The target is the preprotein translocase subunit SecB from Coprobacillus cateniformis.

Target sequence: MLEYTIQDHEVIRNQFEVNQNNEHVNENLELDISGEIAVPTYDNNSNDIQVNIILTLGNDETRFKFLIETVTIISLLNQVSDIEQNCSDIAIQKTIETSNQILKIYNFNDITIPLPETASEIFES

Starting minibinder sequence: GVERRTIGPGKNKMQRAEIDGKIVHVVIYPDGRPRAFFEPELFTEEEKEQVRELYEEALEEWEAAQ

Here is the predicted structure of the unmutated complex.
């Protein structure tokens, strides 16, 4: 089990454009999550993992177009073999949480990006 | 030094749908298969079949993109 602390989580870029032309033209909001993880190599004594996440929601055909870029610094307290997957998941979750807070600030209270751990899983048969 | 790796398997997606006023999200996260988010106790069995259809469409798209 991974043990860690979140040392830092910062928004380094944020863009929010409300589509003024025609509300509800396309109600499907496209979500894109991408980024980069930086893991210290063997010759580096740091236990800090840096994860940069870029999240976009919507496009020019939807109610809004939203972009956020975050940097999350995760300090590991133990050694595990799946650091990249675990730290990426942590940073993505934090970025989704931050994105949902920004959506509320802009009064898009009817839009919430689901968190991965809250899934009511599908009926896989 | 540090070693850098790309996050994301290409396309992540969120489809938001409404069935009888109830919200369903079908989401593809990085490194993951499609998942459906809904409150099952609010949905009838027929409505759950509609959710399954949305999920299966997303799964087919995801599989085709692999």
């Amino acid at each position: 089990m991974l043990e860690y602390t979140i040392q830092d989580h910062e928004v380094i870029r944020n863009q929010f454009e409300v589509n003024q032309n025609n509300e509800h033209v396309n109600e499907n909001l496209e979500l894109d999550i991408s980024g980069e993880i930086a893991v210290p190599t063997y010759d580096n004594n740091s236990n800090d993992i840096q994860v940069n996440i870029i999240l976009t929601l919507g496009n020019d055909e939807t109610r809004f177009k939203f972009l956020i870029e975050t940097v999350t610094i995760i300090s590991l307290l133990n050694q595990v073999s799946d650091i990249e997957q675990n730290c990426s998941d942590i940073a993505i979750q934090k970025t989704i949480e931050t994105s949902n807070q920004i959506l509320k600030i802009y009064n898009f209270n009817d839009i919430t990006i689901p968190l991965p751990e809250t899934a009511s899983e599908i009926f896989e048969s | 030094g540090v070693e850098r790796r790309t996050i994301g398997p290409g396309k992540n997606k969120m489809q938001r749908a409404e069935i009888d006023g109830k919200i369903v999200h079908v989401v593809i996260y990085p490194d993951g298969r499609p998942r459906a988010f809904f409150e099952p106790e609010l949905f009838t069995e027929e409505e759950k079949e509609q959710v399954r259809e949305l999920y299966e469409e997303a799964l087919e798209e995801w599989e085709a993109a692999q």

All structures and binding effects described here are computed predictions, not experimental measurements.

What does H25Y, in the binder's second strand, do to the starting design?

Result: A predicted gain. H25 rests against target P114. The tyrosine keeps that contact and adds hydrogen bonds to the backbone of target D110 and T112, probably because its hydroxyl reaches farther than histidine can. Elsewhere, binder Q15 meets target N28, and binder N12 leaves target D32. This design becomes the parent, the best so far, on which new mutations are made.

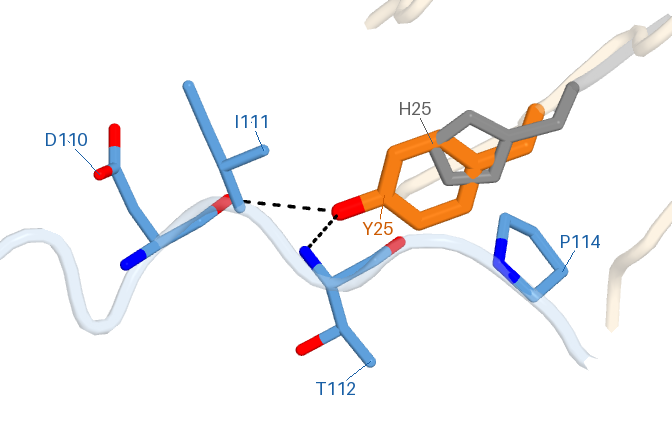
H25Y beside target D110, T112 and P114, with the old side chain in gray, the new one in orange and target residues in blue. Dashes in these pictures mark polar contacts in a single prediction; the description keeps to bonds found in a majority of the models.

How does the parent respond to P9M, in the binder's first strand?

Result: The design is predicted to bind better. P9 has no lasting contact with the target, whereas M9 forms a backbone hydrogen bond with target I33 and lies against I33 and I92. Proline lacks an amide hydrogen, so methionine plausibly improves strand pairing while also covering a hydrophobic patch. P9M joins H25Y in the parent.

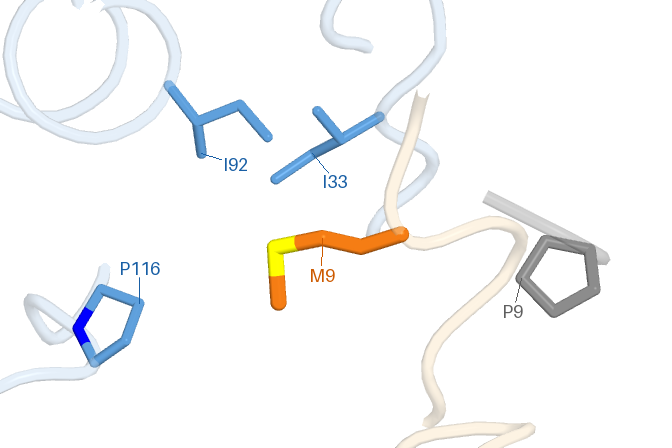
P9M near target I33, I92 and P116, with the old binder laid onto the new pose.

What happens with F37L, in the binder's third strand?

Result: A large predicted loss. F37 nestles among target P114, P116, T118 and A119, and with leucine the binder can no longer be placed reliably on the target. The broad aromatic ring probably fills this site in a way the smaller, branched side chain cannot. F37 stays.

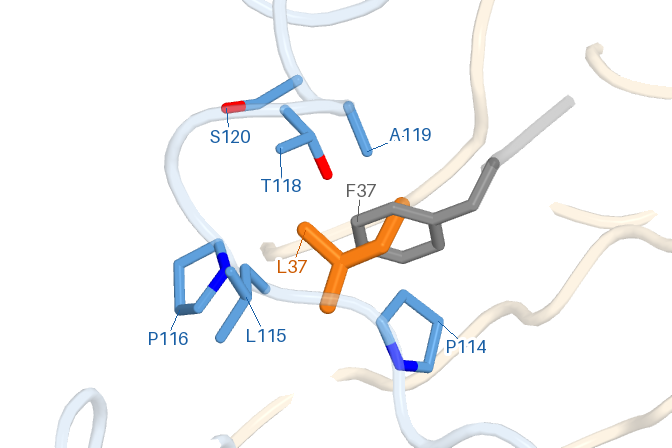
F37L with target P114, L115, P116, T118, A119 and S120.

How do I7Y/K48E, in the binder's first strand and its helix, fare together?

Result: The pair is expected to reduce affinity. I7 fits against target G35, E36, I37 and S88. Y7 keeps the backbone bond to G35 and the S88 contact, but trades the other packing for target I92 and a hydrogen bond to Q85. Binder position 48, previously without a stable contact, only grazes target I122. Tyrosine may fit the strand surface less well, though neither mutation is tested alone. Both are dropped.

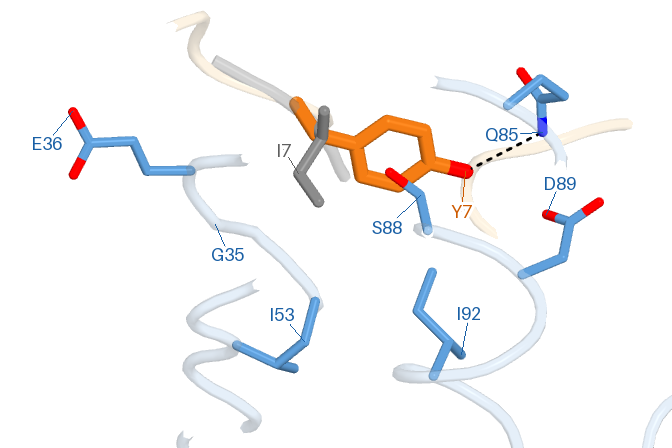
I7Y among target G35, E36, Q85, S88 and I92.

What is the effect of R52G, in the binder's helix?

Result: It is predicted to be harmful. R52 leans on target F123, which glycine hardly reaches. The long arginine side chain probably helps cover that ring, and glycine also tends to destabilize helices. The parent keeps R52.

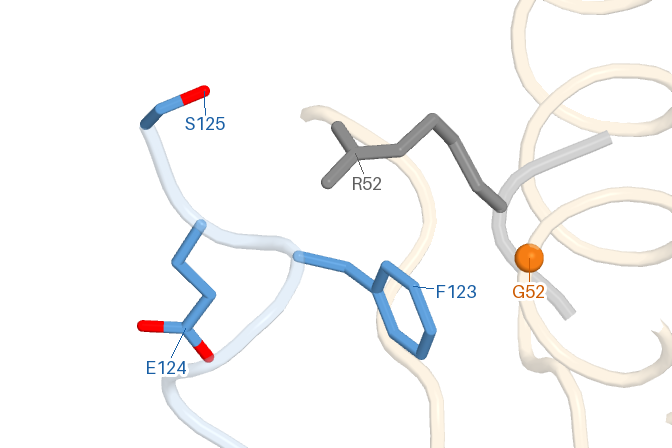
R52G beside target F123, E124 and S125.

What comes of K13F, in the binder's first strand?

Result: The design is predicted to bind worse. K13 only brushes target L29. The phenylalanine settles against target N28, while binder K11 loses its contact with target D32. A hydrophobic ring may gain little from a polar neighbor such as asparagine. The mutation is not kept.

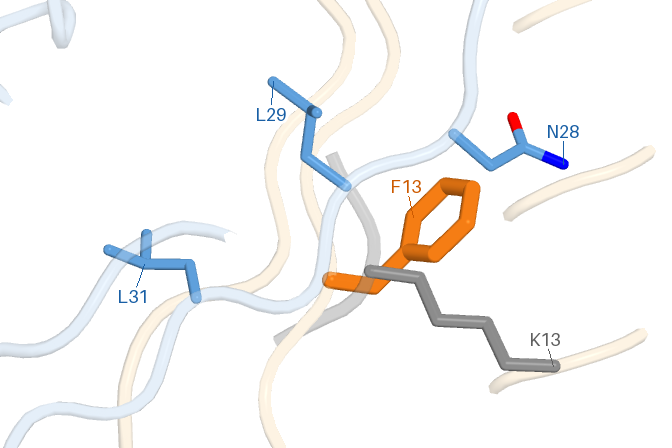
K13F near target N28, L29 and L31.

What if I7L/R35Y changes the binder's first and third strands at once?

Result: Affinity is expected to fall sharply. In the parent, I7 lies across target G35, E36, I37 and S88, while R35 hydrogen-bonds to the backbone of target P116 and touches A119. The mutant has no dependable modelled placement, so its contacts are unknown. Either leucine's different branching or the removal of arginine could be responsible. The parent is unchanged.

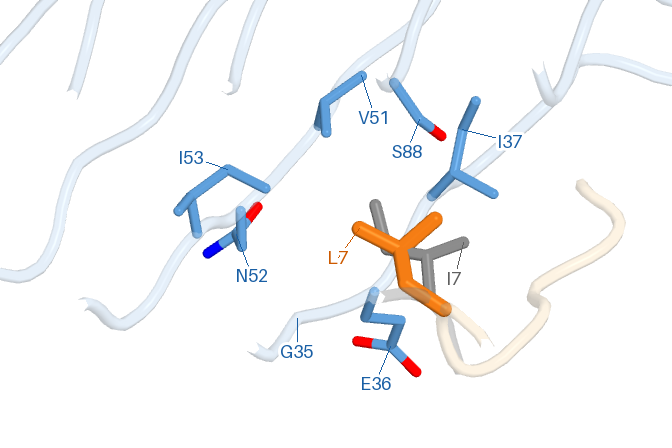
I7L with target G35, E36, I37, V51, I53 and S88.

How does Y55K, in the binder's helix, compare with the parent?

Result: A predicted loss. Y55 sits against target F123, whereas lysine merely skims target S125. The binder's third strand also loosens: R35 leaves target A119, F37 leaves target P116, and A36 loses its backbone bond to target S120. The aromatic contact may help hold this whole stretch of the target in place. Y55 is retained.

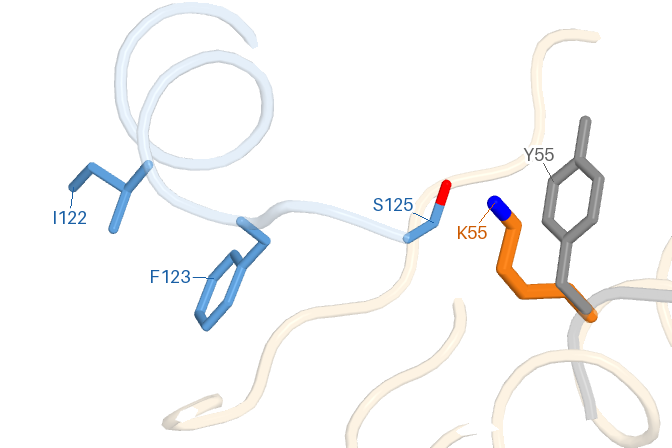
Y55K beside target I122, F123 and S125.

What does N12Y do in the binder's first strand?

Result: It is expected to reduce affinity. Both residues pair with target L31 through the backbone, but tyrosine exchanges asparagine's side-chain hydrogen bond to that backbone for packing against target L31 and I33. Binder K11 switches from packing to a salt bridge with target D32, and binder R16 touches target D110 but also nears the positive target R63. That repulsion may contribute, though these mixed changes give no clear explanation. N12Y is set aside.

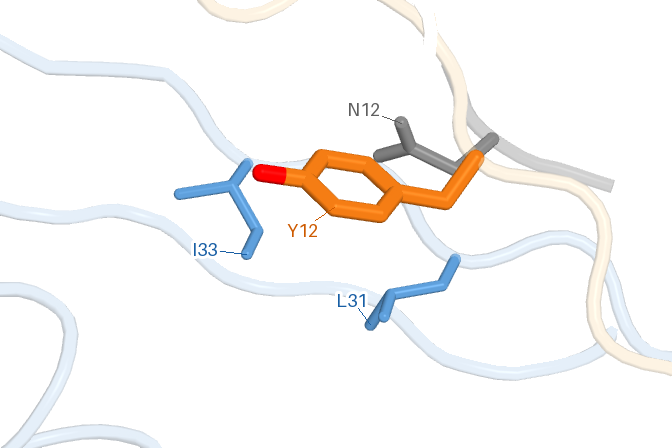
N12Y next to target L31 and I33.

How does R4V, early in the binder's first strand, fare?

Result: This design is predicted to bind worse. Valine still contacts target E36 and A38 but cannot replace arginine's salt bridge to E36, which is the likely cost. Binder D31 also approaches the similarly charged target D89. New contacts from binder V2 to target P40 and binder M14 to target I113 apparently do not compensate, and R4 stays.

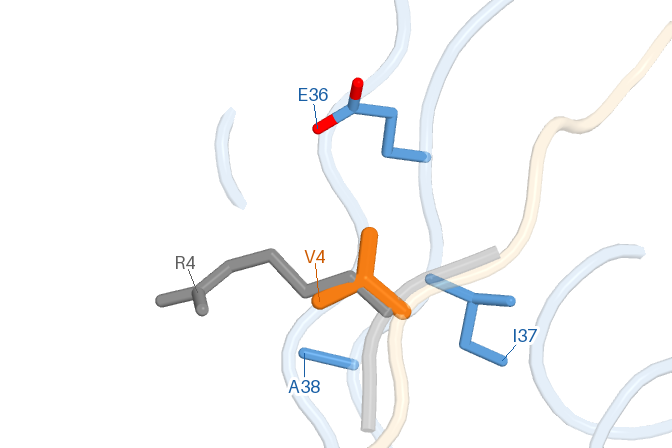
R4V with target E36, I37 and A38.

What about R16T, toward the other end of that strand?

Result: The mutation is predicted to be harmful. Backbone pairing with target E27 survives, but the side-chain hydrogen bond moves from the backbone of target D110 to that of E27. Threonine seems too short to tie the strand to the target's D110 loop. The parent stands.

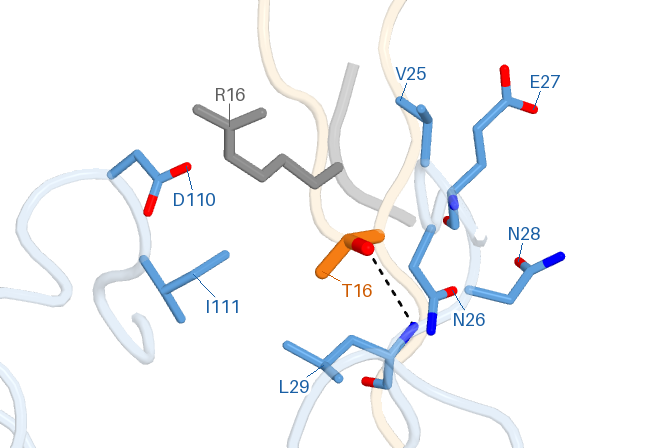
R16T near target V25, E27, D110 and I111.

What follows from G10K, in the middle of the binder's first strand?

Result: A loss is predicted. G10 makes a backbone hydrogen bond with target I33, while lysine finds no stable partner. Binder K11 also leaves target D32 and binder D31 nears the negative target D89, although binder M14 gains target L31 and I113. Glycine may allow a backbone shape that the pairing needs, and it stays in the parent.

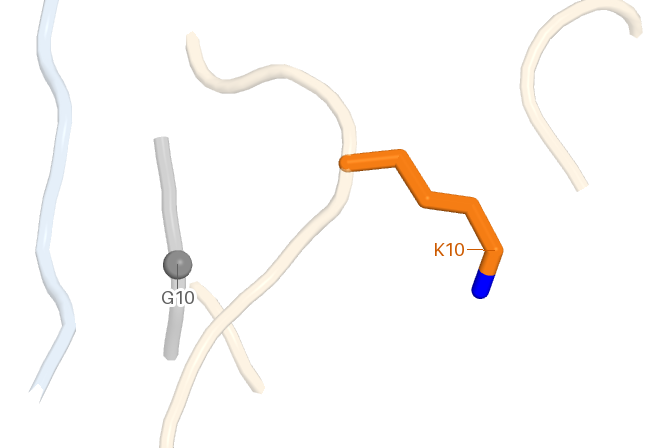
G10K with the old binder laid onto the new pose and no target residue close enough to be drawn.

How does a design with N12D/R52L, in the binder's first strand and helix, compare?

Result: It is predicted to bind worse. D12 loses the hydrogen bonds to target L31, instead touching L31 and D32 and bonding to the backbone of I33. Its negative charge now sits beside that of target D32, which binder K11 no longer contacts. L52 still rests on target F123, so the aspartate is the likelier cause, but the effects are not separated. Neither mutation is carried forward.

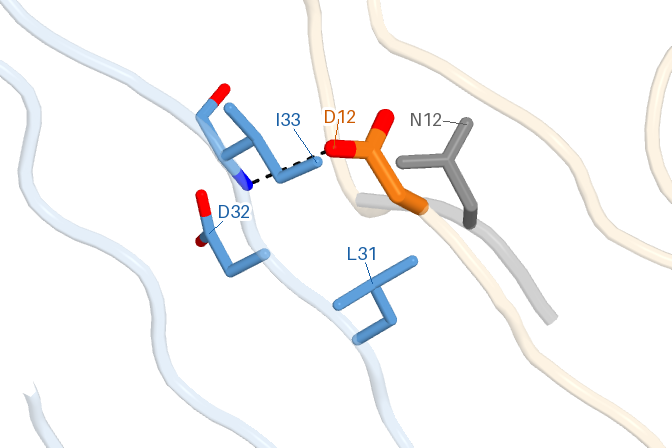
N12D beside target L31, D32 and I33.

What happens with V2L/R16Q, at opposite ends of the binder's first strand?

Result: A large predicted loss. In the parent, V2 lies loosely near target A38 through T41 and N44, while R16 links target E27 with the D110 backbone. No trustworthy arrangement emerges for the mutant complex. Losing the positive charge near D110 may matter, but leucine's share is unknown. Both are discarded.

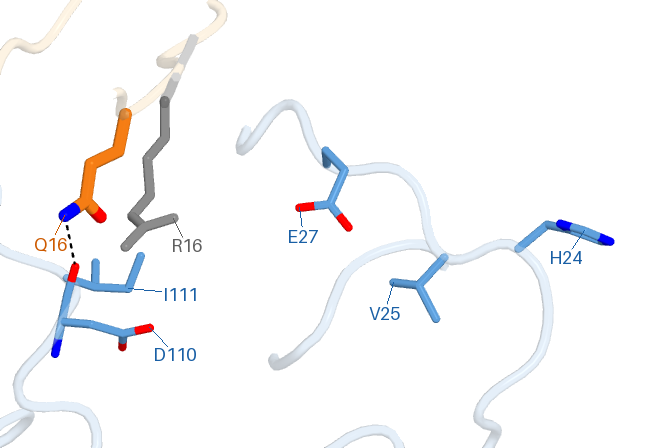
R16Q with target H24, V25, E27, D110 and I111.

What does V2A do on its own?

Result: It is expected to reduce affinity. Like valine, alanine only grazes target A38 through T41, though the faint touch on N44 disappears and binder Q15 gains target N28. The contacts do not explain the outcome; valine's stronger preference for strands might. V2 remains.

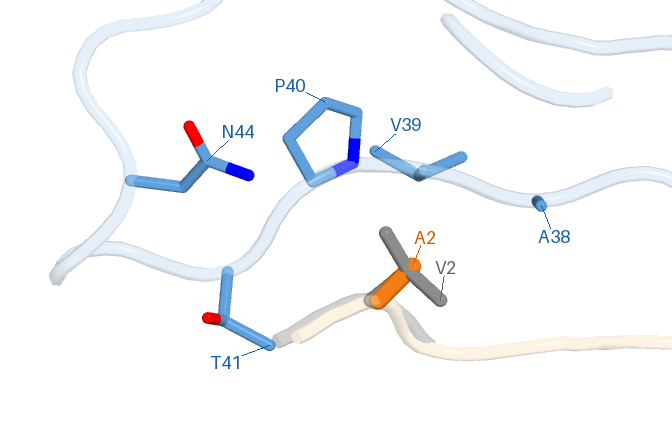
V2A near target A38, V39, P40, T41 and N44.

How does the parent respond to N12Q/R16K, both in the binder's first strand?

Result: A large predicted gain. Q12 keeps the backbone pairing with target L31, and its side chain lies against L31 in place of asparagine's hydrogen bond. K16 preserves the bonds to the backbone of target E27 and D110 and adds a salt bridge to D110. Binder M9 also reaches target P116. Lysine may position its charge better than arginine does, but neither mutation can be credited alone. Both enter the parent.

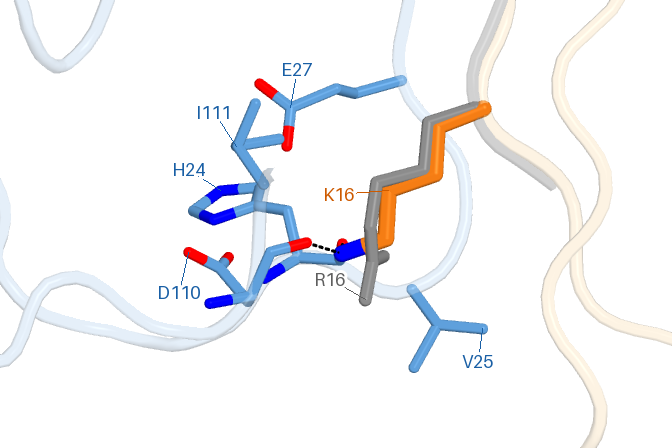
R16K with target H24, V25, E27, D110 and I111.

What is the effect of I7H/G8Y, neighbors in the binder's first strand?

Result: The design is predicted to bind far worse. H7 retains the backbone bond to target G35 and the S88 contact, but gives up isoleucine's packing against target G35, E36 and I37. Y8 rests on target S34, which glycine only brushed. Binder M14 gains target L57, yet binder M9 loses target P116 and binder G10 loses its backbone bond to target I33. Together the mutations appear to disturb the fit between the strands, and neither is kept.

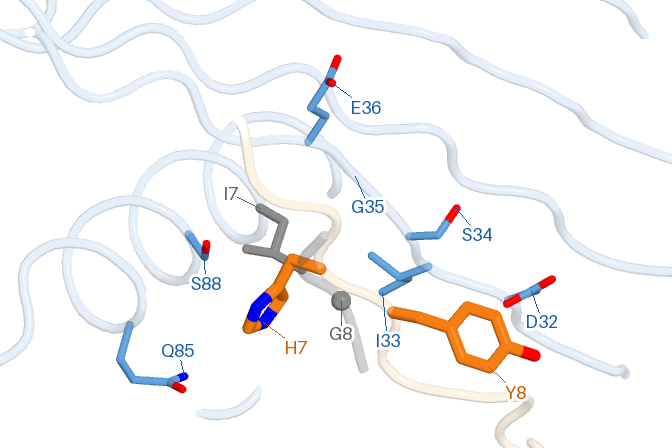
I7H/G8Y among target I33, S34, G35, E36 and S88.

The best design overall carries P9M/N12Q/R16K/H25Y and is predicted to bind far better than the starting design, with a confidently modelled interface.

Final sequence: GVERRTIGMGKQKMQKAEIDGKIVYVVIYPDGRPRAFFEPELFTEEEKEQVRELYEEALEEWEAAQ

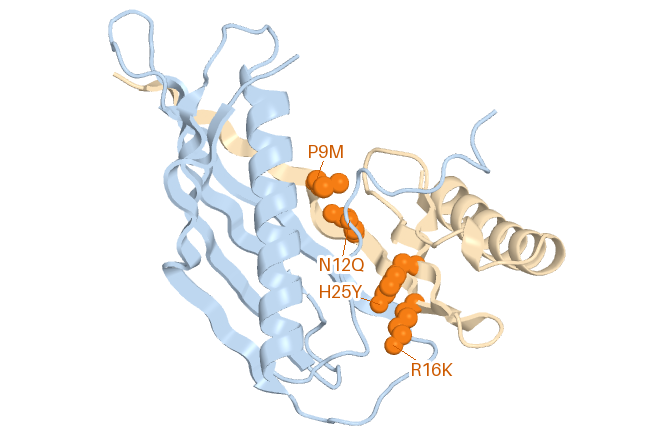
The whole final complex, with the target in pale blue, the binder in pale orange and the side chains that differ from the start as orange spheres.

What does this target want from a binder?

The predictions favor a long first strand that pairs, backbone to backbone, with the target from E27 to T41. Positive side chains suit both ends: binder R4, R5 and K16 form salt bridges with target E36, E84 and D110, respectively. In the middle, they favor hydrophobic side chains, with binder I7 against target G35 through I37 and binder M9 against target I33, I92 and P116, followed by glycine at position 10. Neutral Q12 is favored in combination with K16.

Beyond that strand, the predictions favor aromatic rings. Binder Y25 and F37 cover the target loop around P114, with Y25 and R35 hydrogen-bonding to its backbone. Binder F38, V51, R52 and Y55 gather around target F123.

The predictions argue against proline at binder position 9, short uncharged residues at 4 or 16, loss of the ring at 37 or 55, and glycine at 52. They also disfavor V2A, G10K, aromatic residues at 12 or 13, and probably a negative charge beside target D32. Every design that replaces I7 is predicted to bind worse, so isoleucine is the safer choice there, although each of those designs carries a second mutation.